# Designing a minibinder against the STAS domain protein of Roseimaritima

Target, the Roseimaritima STAS domain protein: MATELSDRVEFSTLGSQLVAKLMDARIVSGRVATQIRERLTTALDRQGSAVRSVRIDLACVEMIGSAGLNELIGFRTRARGQGMTVELTDAQPQVREVLIMTRLDRVFDVPDVFHEEDQTS

Starting binder: GDDDDDDEEEDERFAEIFNRMNLAIRLLLVYIKRPAKSKDERRKRWYREFLYEAVKELYEAVRELIQEAEEEEEKQ

This is the structural model for those sequences.
């Protein structure tokens, strides 16, 4: 039972990377978006100097609205201020399109998965 | 001028709200025609809900801009 604080984000570590899997299928309300940012920020602030980057795993996310995007941007700003990079991974096609069309793929350190013109929806 | 510090703080607050508004506008512009072009009811609903959330965020950003402008007027 690893959900005592919140079901919104599951954390793990992969080497020097904090991995944050967003568990919500729909990140559209401001309340959900704020709770996710709070969990991300708390986890980030608890990291020691061995963590050099954050990976936000979007595999479960089917929809992210502007409130969610704004909170992820704010989280990135905080992580960058601490010298860490933030990447987004495993976005579903419709979410990936949102990231590309809003140019957020250029803001986050995104793996090459976005460079292949994935407009398959 | 003698109000450079006030201008910079107001500019940062307006810029932050404006950036939120711009993101919502970009989402609307990109996706406004997608429901009409979709033949899949699940995709149509997805696009409509996505657009509704963008409108809501835009509304909130506009409200905040108006509030900031009214607060600036009261300072004068």
């Amino acid at each position: 039972m690893a959900t005592e604080l919140s079901d919104r984000v599951e954390f793990s570590t992969l080497g020097s990377q904090l991995v944050a899997k967003l568990m919500d299928a729909r990140i559209v309300s401001g309340r959900v978006a704020t709770q996710i940012r709070e969990r991300l920020t708390t986890a980030l602030d608890r990291q020691g100097s061995a963590v050099r980057s954050v990976r936000i795993d979007l595999a479960c996310v089917e929809m992210i609205g502007s409130a969610g995007l704004n909170e992820l941007i704010g989280f990135r700003t905080r992580a960058r201020g601490q010298g860490m990079t933030v990447e987004l991974t495993d976005a579903q096609p419709q979410v990936r399109e949102v990231l590309i069309m809003t140019r957020l793929d250029r803001v986050f350190d995104v793996p090459d998965v976005f460079h292949e013109e994935d407009q398959t929806s | 001028g003698d109000d450079d510090d006030d201008d910079e703080e107001e500019d940062e607050r307006f810029a932050e709200i404006f950036n939120r508004m711009n993101l919502a506008i970009r989402l609307l512009l990109v996706y406004i025609k997608r429901p009409a072009k979709s033949k899949d009811e699940r995709r149509k609903r997805w696009y409509r809900e996505f657009l509704y959330e963008a409108v809501k965020e835009l509304y909130e950003a506009v409200r905040e801009l108006i509030q900031e402008a009214e607060e600036e007027e009261e300072k004068q």

All structures and effects described here are computed, and none is measured by experiment.

## 1. Position 46

The candidate changes tryptophan 46 to valine. Binder Trp46 hydrogen-bonds to the backbone of target Glu62 and rests against Met63 and Gln94. The valine binder is predicted to be a comparable hit to the starting design, which remains the current lead. Val46 touches only target Met63, so the ring's wider contacts seem dispensable in this setting.

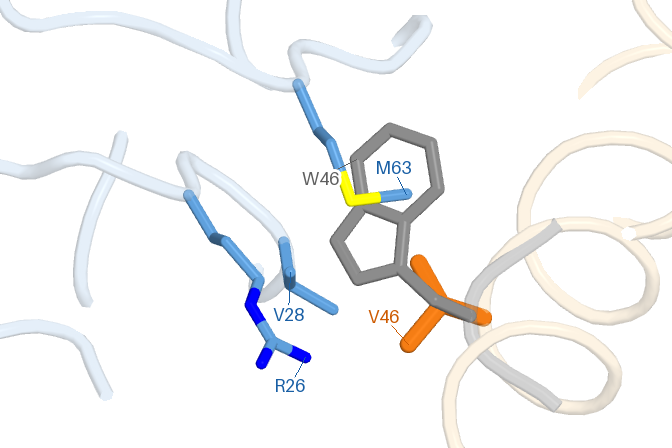
Tryptophan 46 to valine near target Arg26, Val28 and Met63, with the old binder overlaid on the new pose (old side chain gray, new orange, target blue). Dashes in these pictures mark polar contacts in a single prediction; a bond that most other predictions lack is treated as absent in the text.

## 2. Positions 27, 49, 50 and 53

The changes are leucine 27 to alanine, glutamate 49 to proline, phenylalanine 50 to glutamine and glutamate 53 to aspartate. On the target, the leucine touches Ser66, Leu69 and Thr102, and the phenylalanine covers Met63, Ile64, Gly65 and Val98. Binder Glu49 forms a salt bridge with target Arg26, while binder Glu53 meets target Val28.

Predicted affinity is lower than the current lead's. No reliable pose emerges. Lost nonpolar surface, a lost salt bridge and a helix-straining proline could each contribute.

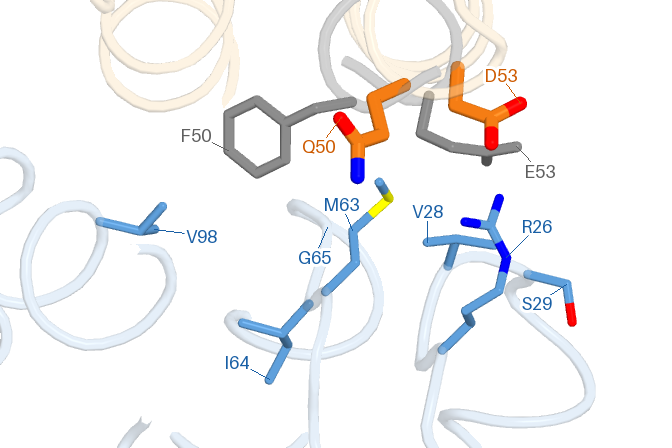
Phenylalanine 50 to glutamine and glutamate 53 to aspartate, overlaid on the earlier pose near target Val28, Met63 and Val98.

## 3. Position 23

The change is leucine 23 to histidine, at a site touching target Ser66, Leu69 and Thr102. It is a predicted loss for binding. The binder cannot be placed with confidence, but a polar ring plausibly suits this partly nonpolar patch less well than leucine.

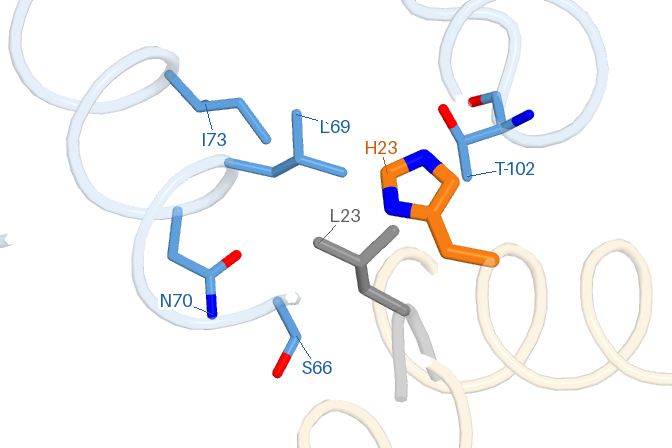
Leucine 23 to histidine beside target Ser66, Leu69 and Thr102.

## 4. Position 27

The candidate changes leucine 27 to glutamine. This leucine also lies against target Ser66, Leu69 and Thr102. The variant's modelled binding underperforms the current lead. Its pose is uncertain, though burying an amide without good hydrogen-bond partners may be the cost.

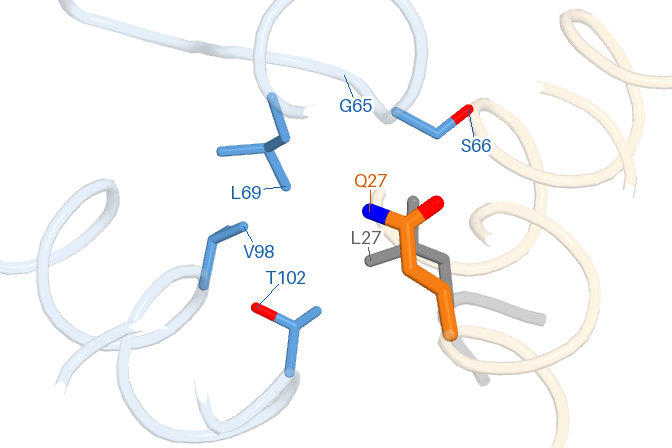
Leucine 27 to glutamine beside target Ser66, Leu69 and Thr102.

## 5. Positions 23, 26, 49 and 50

The changes are leucine 23 to alanine, arginine 26 to glutamate, glutamate 49 to aspartate and phenylalanine 50 to histidine. The leucine contacts target Ser66, Leu69 and Thr102, the last of which the arginine grazes. The glutamate pairs with the target's own Arg26, and the phenylalanine covers target Met63 to Gly65 and Val98.

The complex is predicted to be looser than with the current lead. No dependable geometry results. Reduced hydrophobic packing is a possible cause, but no single change can be blamed.

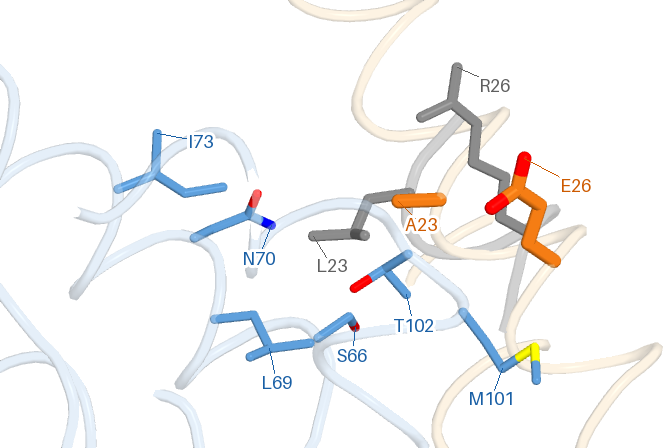
Leucine 23 to alanine and arginine 26 to glutamate, overlaid on the earlier pose near target Ser66, Leu69 and Thr102.

## 6. Positions 27, 30, 50 and 53

The candidate combines leucine 27 to methionine, valine 30 to tyrosine, phenylalanine 50 to leucine and glutamate 53 to valine. In that order, the old residues touch the target at Ser66, Leu69 and Thr102; at Met101; at Met63 to Gly65 and Val98; and at Val28.

Predicted affinity is improved, and this becomes the current lead. Met27 lies on target Gly65 and Ser66, while Tyr30 keeps target Met101 and adds a hydrogen bond to Glu97. Leu50 retains only target Met63, and Val53 stays on target Val28. Binder Glu57 also gains hydrogen bonds to target Ser66. The new polar contacts may explain the gain, which belongs to the changes as a set.

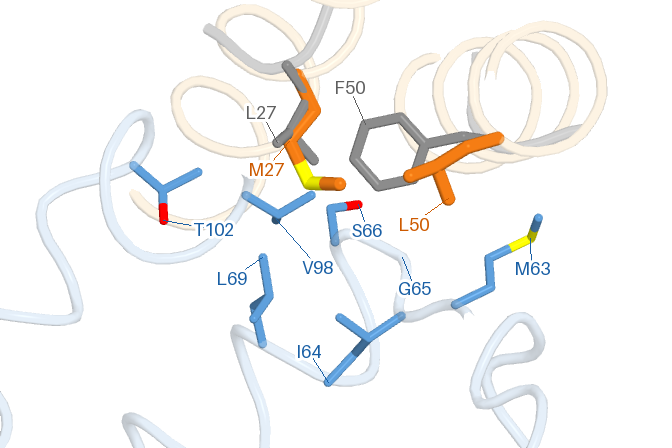
Leucine 27 to methionine and phenylalanine 50 to leucine near target Met63, Gly65, Ser66 and Val98.

## 7. Position 27

The change is methionine 27 to asparagine, over target Gly65 and Ser66. This binder is predicted to be a far weaker hit than the current lead. Its placement is unresolved. Together with the earlier glutamine, it suggests that this position needs a nonpolar side chain.

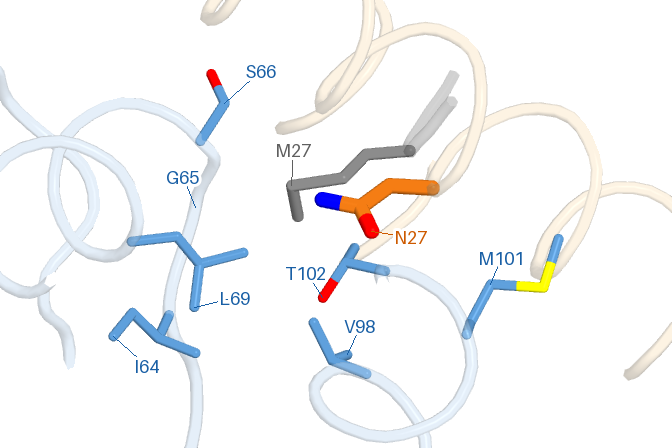
Methionine 27 to asparagine near target Gly65, Ser66 and Leu69.

## 8. Position 43

The candidate changes arginine 43 to lysine. The arginine only brushes target Gln94 and Glu97. Computed affinity is about the same, and the current lead stays. Lys43 makes no lasting target contact, consistent with a peripheral position.

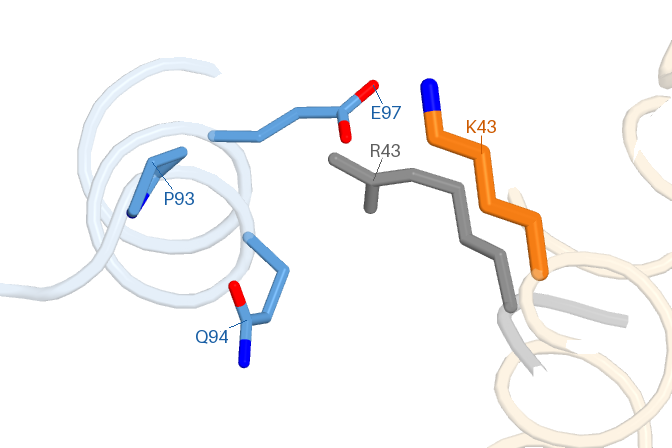
Arginine 43 to lysine near target Pro93, Gln94 and Glu97.

## 9. Position 49

The change is glutamate 49 to arginine. The glutamate forms a salt bridge with target Arg26 and leans on Met63. The reversal is a predicted loss for binding. Arg49 still reaches target Met63 but sits close to target Arg26, probably turning attraction into repulsion. Binder Glu57 also loses its hydrogen bond to the target Ala67 backbone.

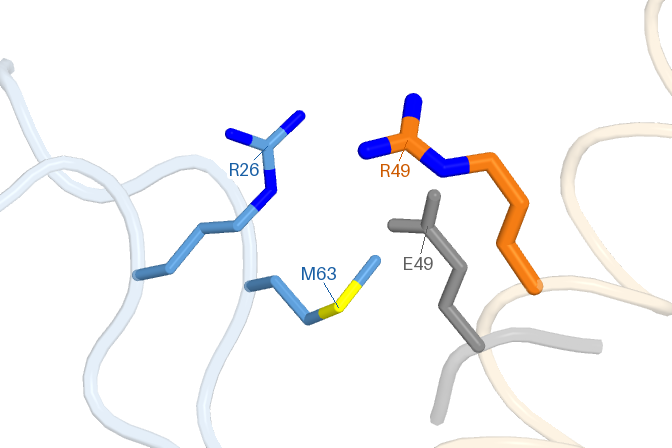
Glutamate 49 to arginine beside target Arg26 and Met63.

## 10. Position 46

The candidate changes tryptophan 46 to methionine. Here the tryptophan hydrogen-bonds to the target Glu62 backbone and touches Met63, Gln94 and Val98. Modelled binding underperforms the current lead.

Met46 keeps only target Met63, and the bond from binder Glu57 to target Ala67 disappears. Valine was tolerated in the starting design with similarly reduced contacts, so losing the ring does not fully explain this result.

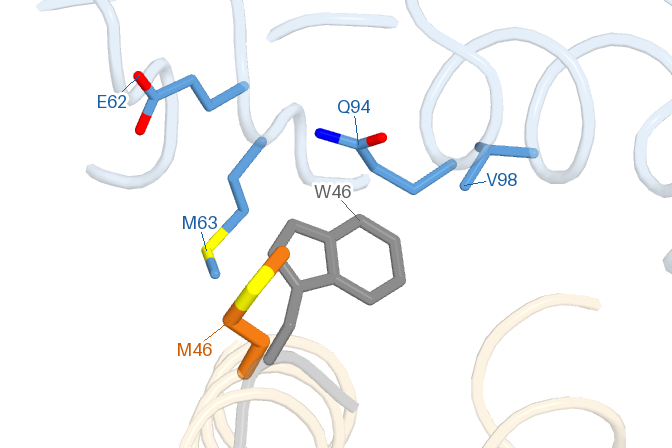
Tryptophan 46 to methionine among target Glu62, Met63, Gln94 and Val98.

## 11. Positions 24 and 50

The changes are alanine 24 to proline and leucine 50 to glutamine. The alanine skims target Ser66, and the leucine rests on target Met63. The complex is predicted to be about as tight as with the current lead, so neither change is kept.

Pro24 presses on target Ser66, while Gln50 keeps target Met63 and hydrogen-bonds to the Ile64 backbone. These gains may offset packing lost elsewhere, at target Gly65, Asn70 and Val98.

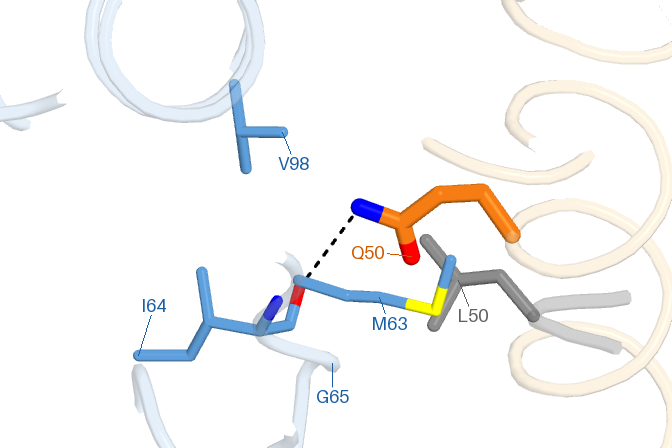
Leucine 50 to glutamine beside target Met63, Ile64 and Gly65.

## 12. Position 26

The change is arginine 26 to leucine. This binder arginine hydrogen-bonds to the backbones of target Met101 and Thr102 but lies near target Arg103. Predicted affinity is improved, making this the current lead. Leu26 only grazes target Met101, so the benefit probably comes from relieving charge repulsion, even at the price of hydrogen bonds.

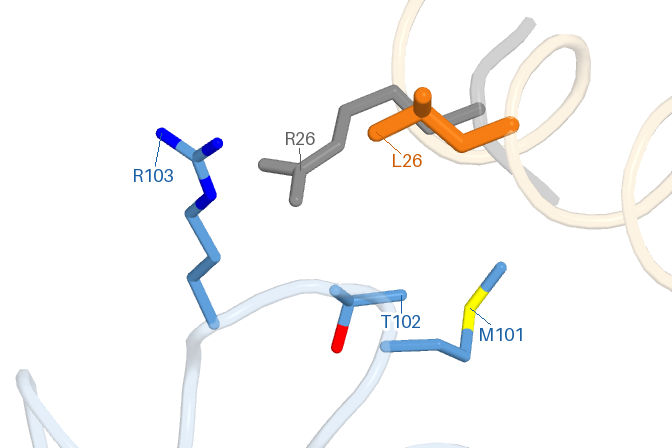
Arginine 26 to leucine near target Met101, Thr102 and Arg103.

## 13. Positions 20 and 57

The candidate changes arginine 20 to lysine and glutamate 57 to aspartate. The arginine touches target Ala67 and Asn70. The glutamate lies on target Gly65 and hydrogen-bonds to the Ser66 side chain and the Ser66 and Ala67 backbones.

This binder is predicted to be a far stronger hit and becomes the current lead. Asp57 keeps those hydrogen bonds, Lys20 additionally reaches target Ser66, and the backbone of binder Glu16 gains a hydrogen bond to target Asn70. The shorter acid may hold the same network with less flexibility to lose, though neither change is tested alone.

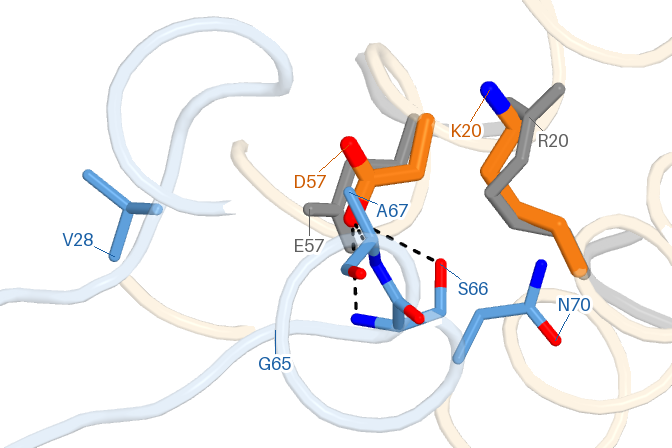
Glutamate 57 to aspartate and arginine 20 to lysine around target Ser66, Ala67 and Asn70.

## 14. Positions 11 and 53

The changes are aspartate 11 to methionine and valine 53 to methionine. The aspartate has no stable target contact, and the valine sits on target Val28. Predicted affinity is far lower than the current lead's.

Met11 remains unengaged, Met53 still meets target Val28, and binder Leu23 gains target Leu69. These contacts do not explain the drop.

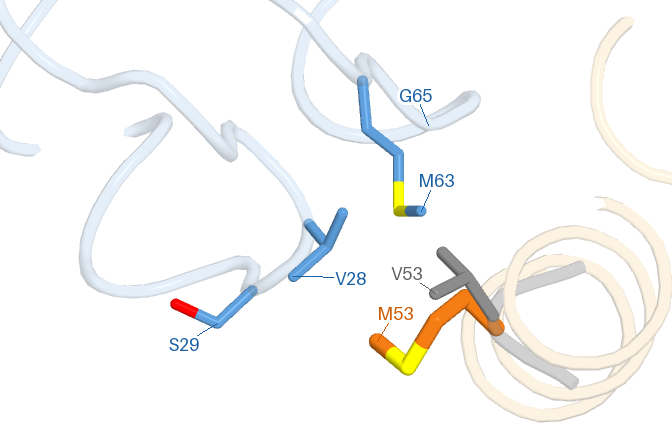
Valine 53 to methionine near target Val28, Ser29 and Met63.

## 15. Positions 23 and 46

The candidate changes leucine 23 to tyrosine and tryptophan 46 to phenylalanine. The leucine touches target Ser66, Asn70 and Thr102, and the tryptophan engages target Glu62, Met63 and Gln94. The pair is a large predicted loss for binding.

Tyr23 trades target Asn70 for Ile73 and Leu104. Phe46 keeps the packing but cannot hydrogen-bond to the target Glu62 backbone. The tyrosine's bulk, the missing bond or both may be responsible.

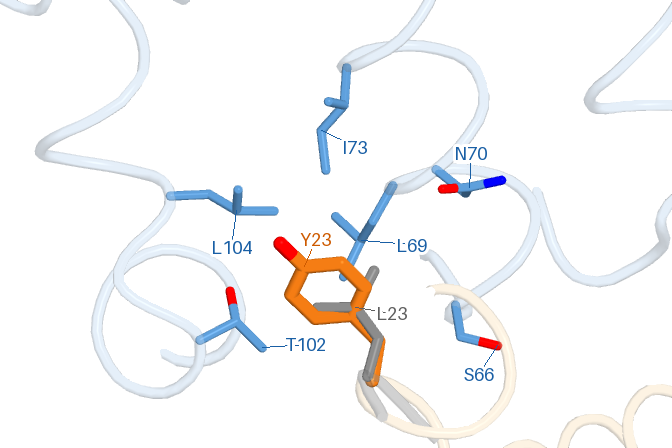
Leucine 23 to tyrosine among target Ser66, Ile73, Thr102 and Leu104.

## 16. Positions 16, 20, 30 and 57

The changes are glutamate 16 to leucine, lysine 20 to arginine, tyrosine 30 to leucine and aspartate 57 to asparagine. On the target, the glutamate pairs with Arg37 and the lysine touches Ser66, Ala67 and Asn70. The tyrosine hydrogen-bonds to target Glu97, and the aspartate to Ser66 and Ala67.

Modelled binding falls far short of the current lead. Leu16 disengages, Arg20 keeps only target Asn70, and Leu30 touches target Met101 and Thr102 without the Glu97 bond. Asn57 retains its hydrogen bonds and adds one to the target Val28 backbone. The lost polar contacts may outweigh the gains, including a salt bridge from binder Arg43 to target Glu97, but the effects cannot be separated.

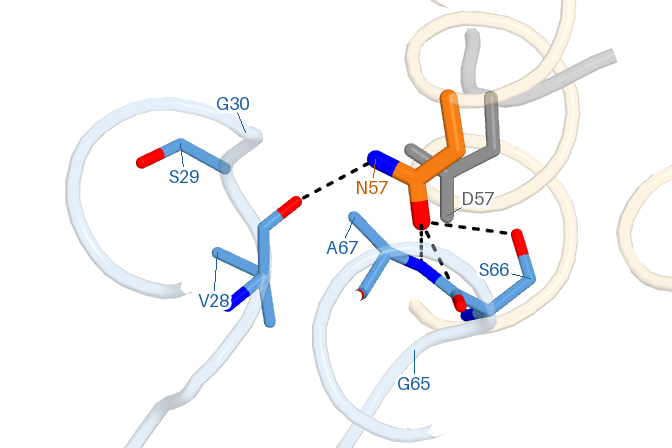
Aspartate 57 to asparagine near target Val28, Ser66 and Ala67.

## 17. Position 49

The change is glutamate 49 to glycine, at the site contacting target Arg26 and Met63. The complex is predicted to be far looser than with the current lead. Gly49 holds neither partner, and contacts elsewhere with target Ala67, Asn70 and Val98 lapse. Besides removing the salt bridge, glycine may loosen the binder's second helix.

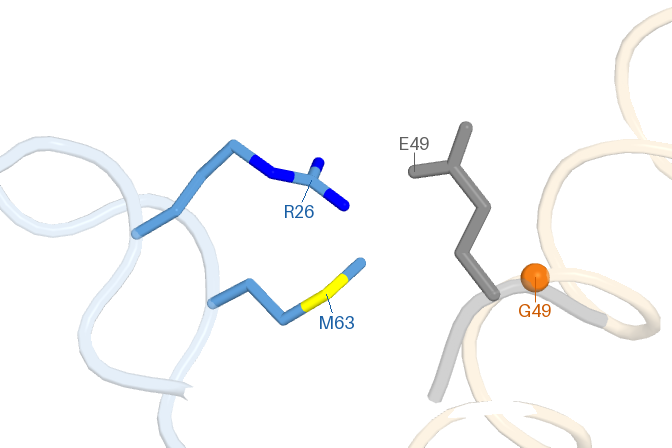
Glutamate 49 to glycine beside target Arg26 and Met63.

## 18. Positions 23 and 26

The candidate changes leucine 23 to alanine and leucine 26 to methionine. Leu23 rests on target Ser66, Asn70 and Thr102, while Leu26 brushes target Met101. Predicted affinity is severely compromised relative to the current lead.

Ala23 reaches only target Ser66, whereas Met26 spreads over target Met101, Thr102 and Arg103. A gap left at position 23 is a plausible cause, although the methionine may contribute.

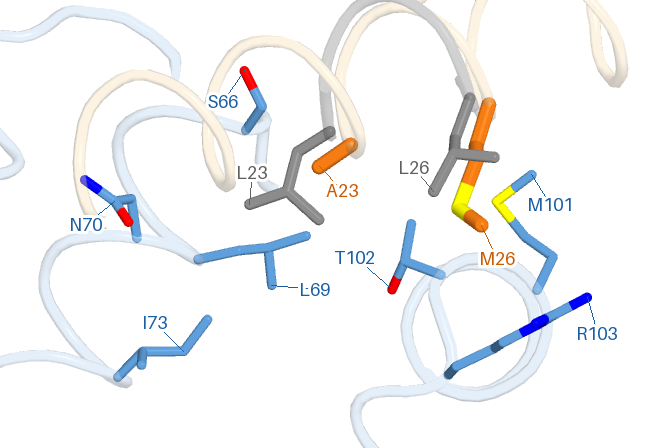
Leucine 23 to alanine and leucine 26 to methionine near target Ser66, Met101, Thr102 and Arg103.

## 19. Position 49

The change is glutamate 49 to valine, again replacing the partner of target Arg26 and Met63. This binder is predicted to be a far weaker hit than the current lead.

Val49 keeps target Met63 without the salt bridge, and binder Glu16 and Trp46 lose their hydrogen bonds to target Asn70 and Glu62, respectively. Arginine, glycine and valine all fare worse here, pointing to a need for the negative charge.

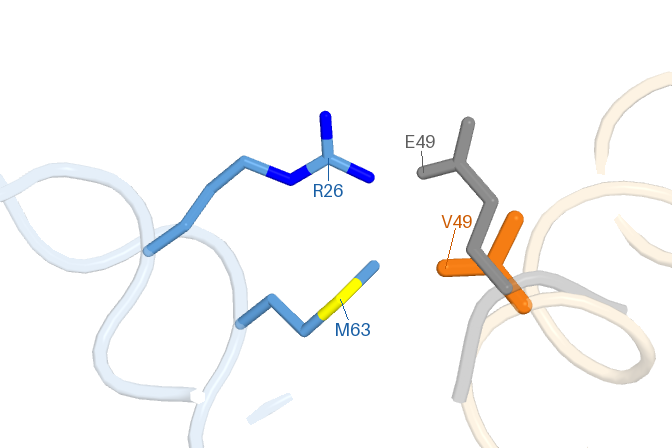
Glutamate 49 to valine beside target Arg26 and Met63.

## The resulting design

Candidate 13 is the best overall, with a confidently modelled interface and far better predicted binding than the start. It carries Met27, Tyr30, Leu50 and Val53 from candidate 6, Leu26 from candidate 12, and its own Lys20 and Asp57.

Final binder: GDDDDDDEEEDERFAEIFNKMNLAILMLLYYIKRPAKSKDERRKRWYRELLYVAVKDLYEAVRELIQEAEEEEEKQ

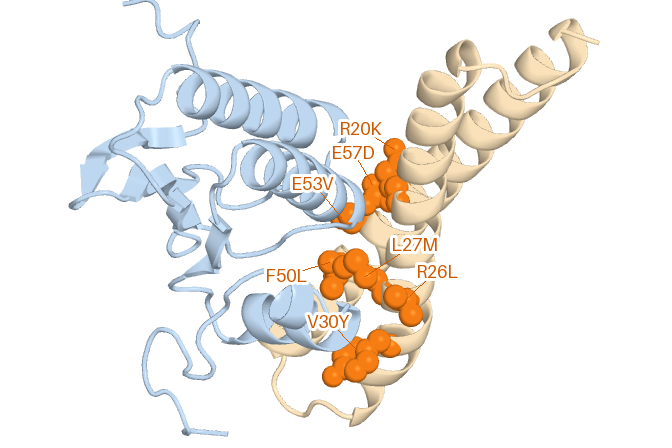
The whole final complex, with the target pale blue, the binder pale orange and side chains that differ from the start as orange spheres.

## What this target wants

On the binder's first helix, the predictions favor medium-sized nonpolar side chains, Leu23 and Met27, against the target surface around Gly65, Ser66 and Thr102. Polar contacts flank them: Glu16 pairs with target Arg37, Asn19 and Lys20 meet target Asn70, and Tyr30 hydrogen-bonds to target Glu97. Binder Tyr31 covers target Val98.

On the second helix, they favor Glu49 opposite target Arg26 and a short hydrogen-bond acceptor, Asp57, at target Ser66 and Ala67. Trp46 and Leu50 cover target Met63, and the compact Val53 covers target Val28. Position 50 appears to tolerate glutamine as well. Support for the choices at 20, 30, 50, 53 and 57 comes only from combined changes.

The predictions disfavor polar replacements at 23 or 27, removal of the glutamate at 49, and a positive charge facing target Arg26 or Arg103. Less certainly, they also disfavor making the side chain at 23 much smaller or larger than leucine.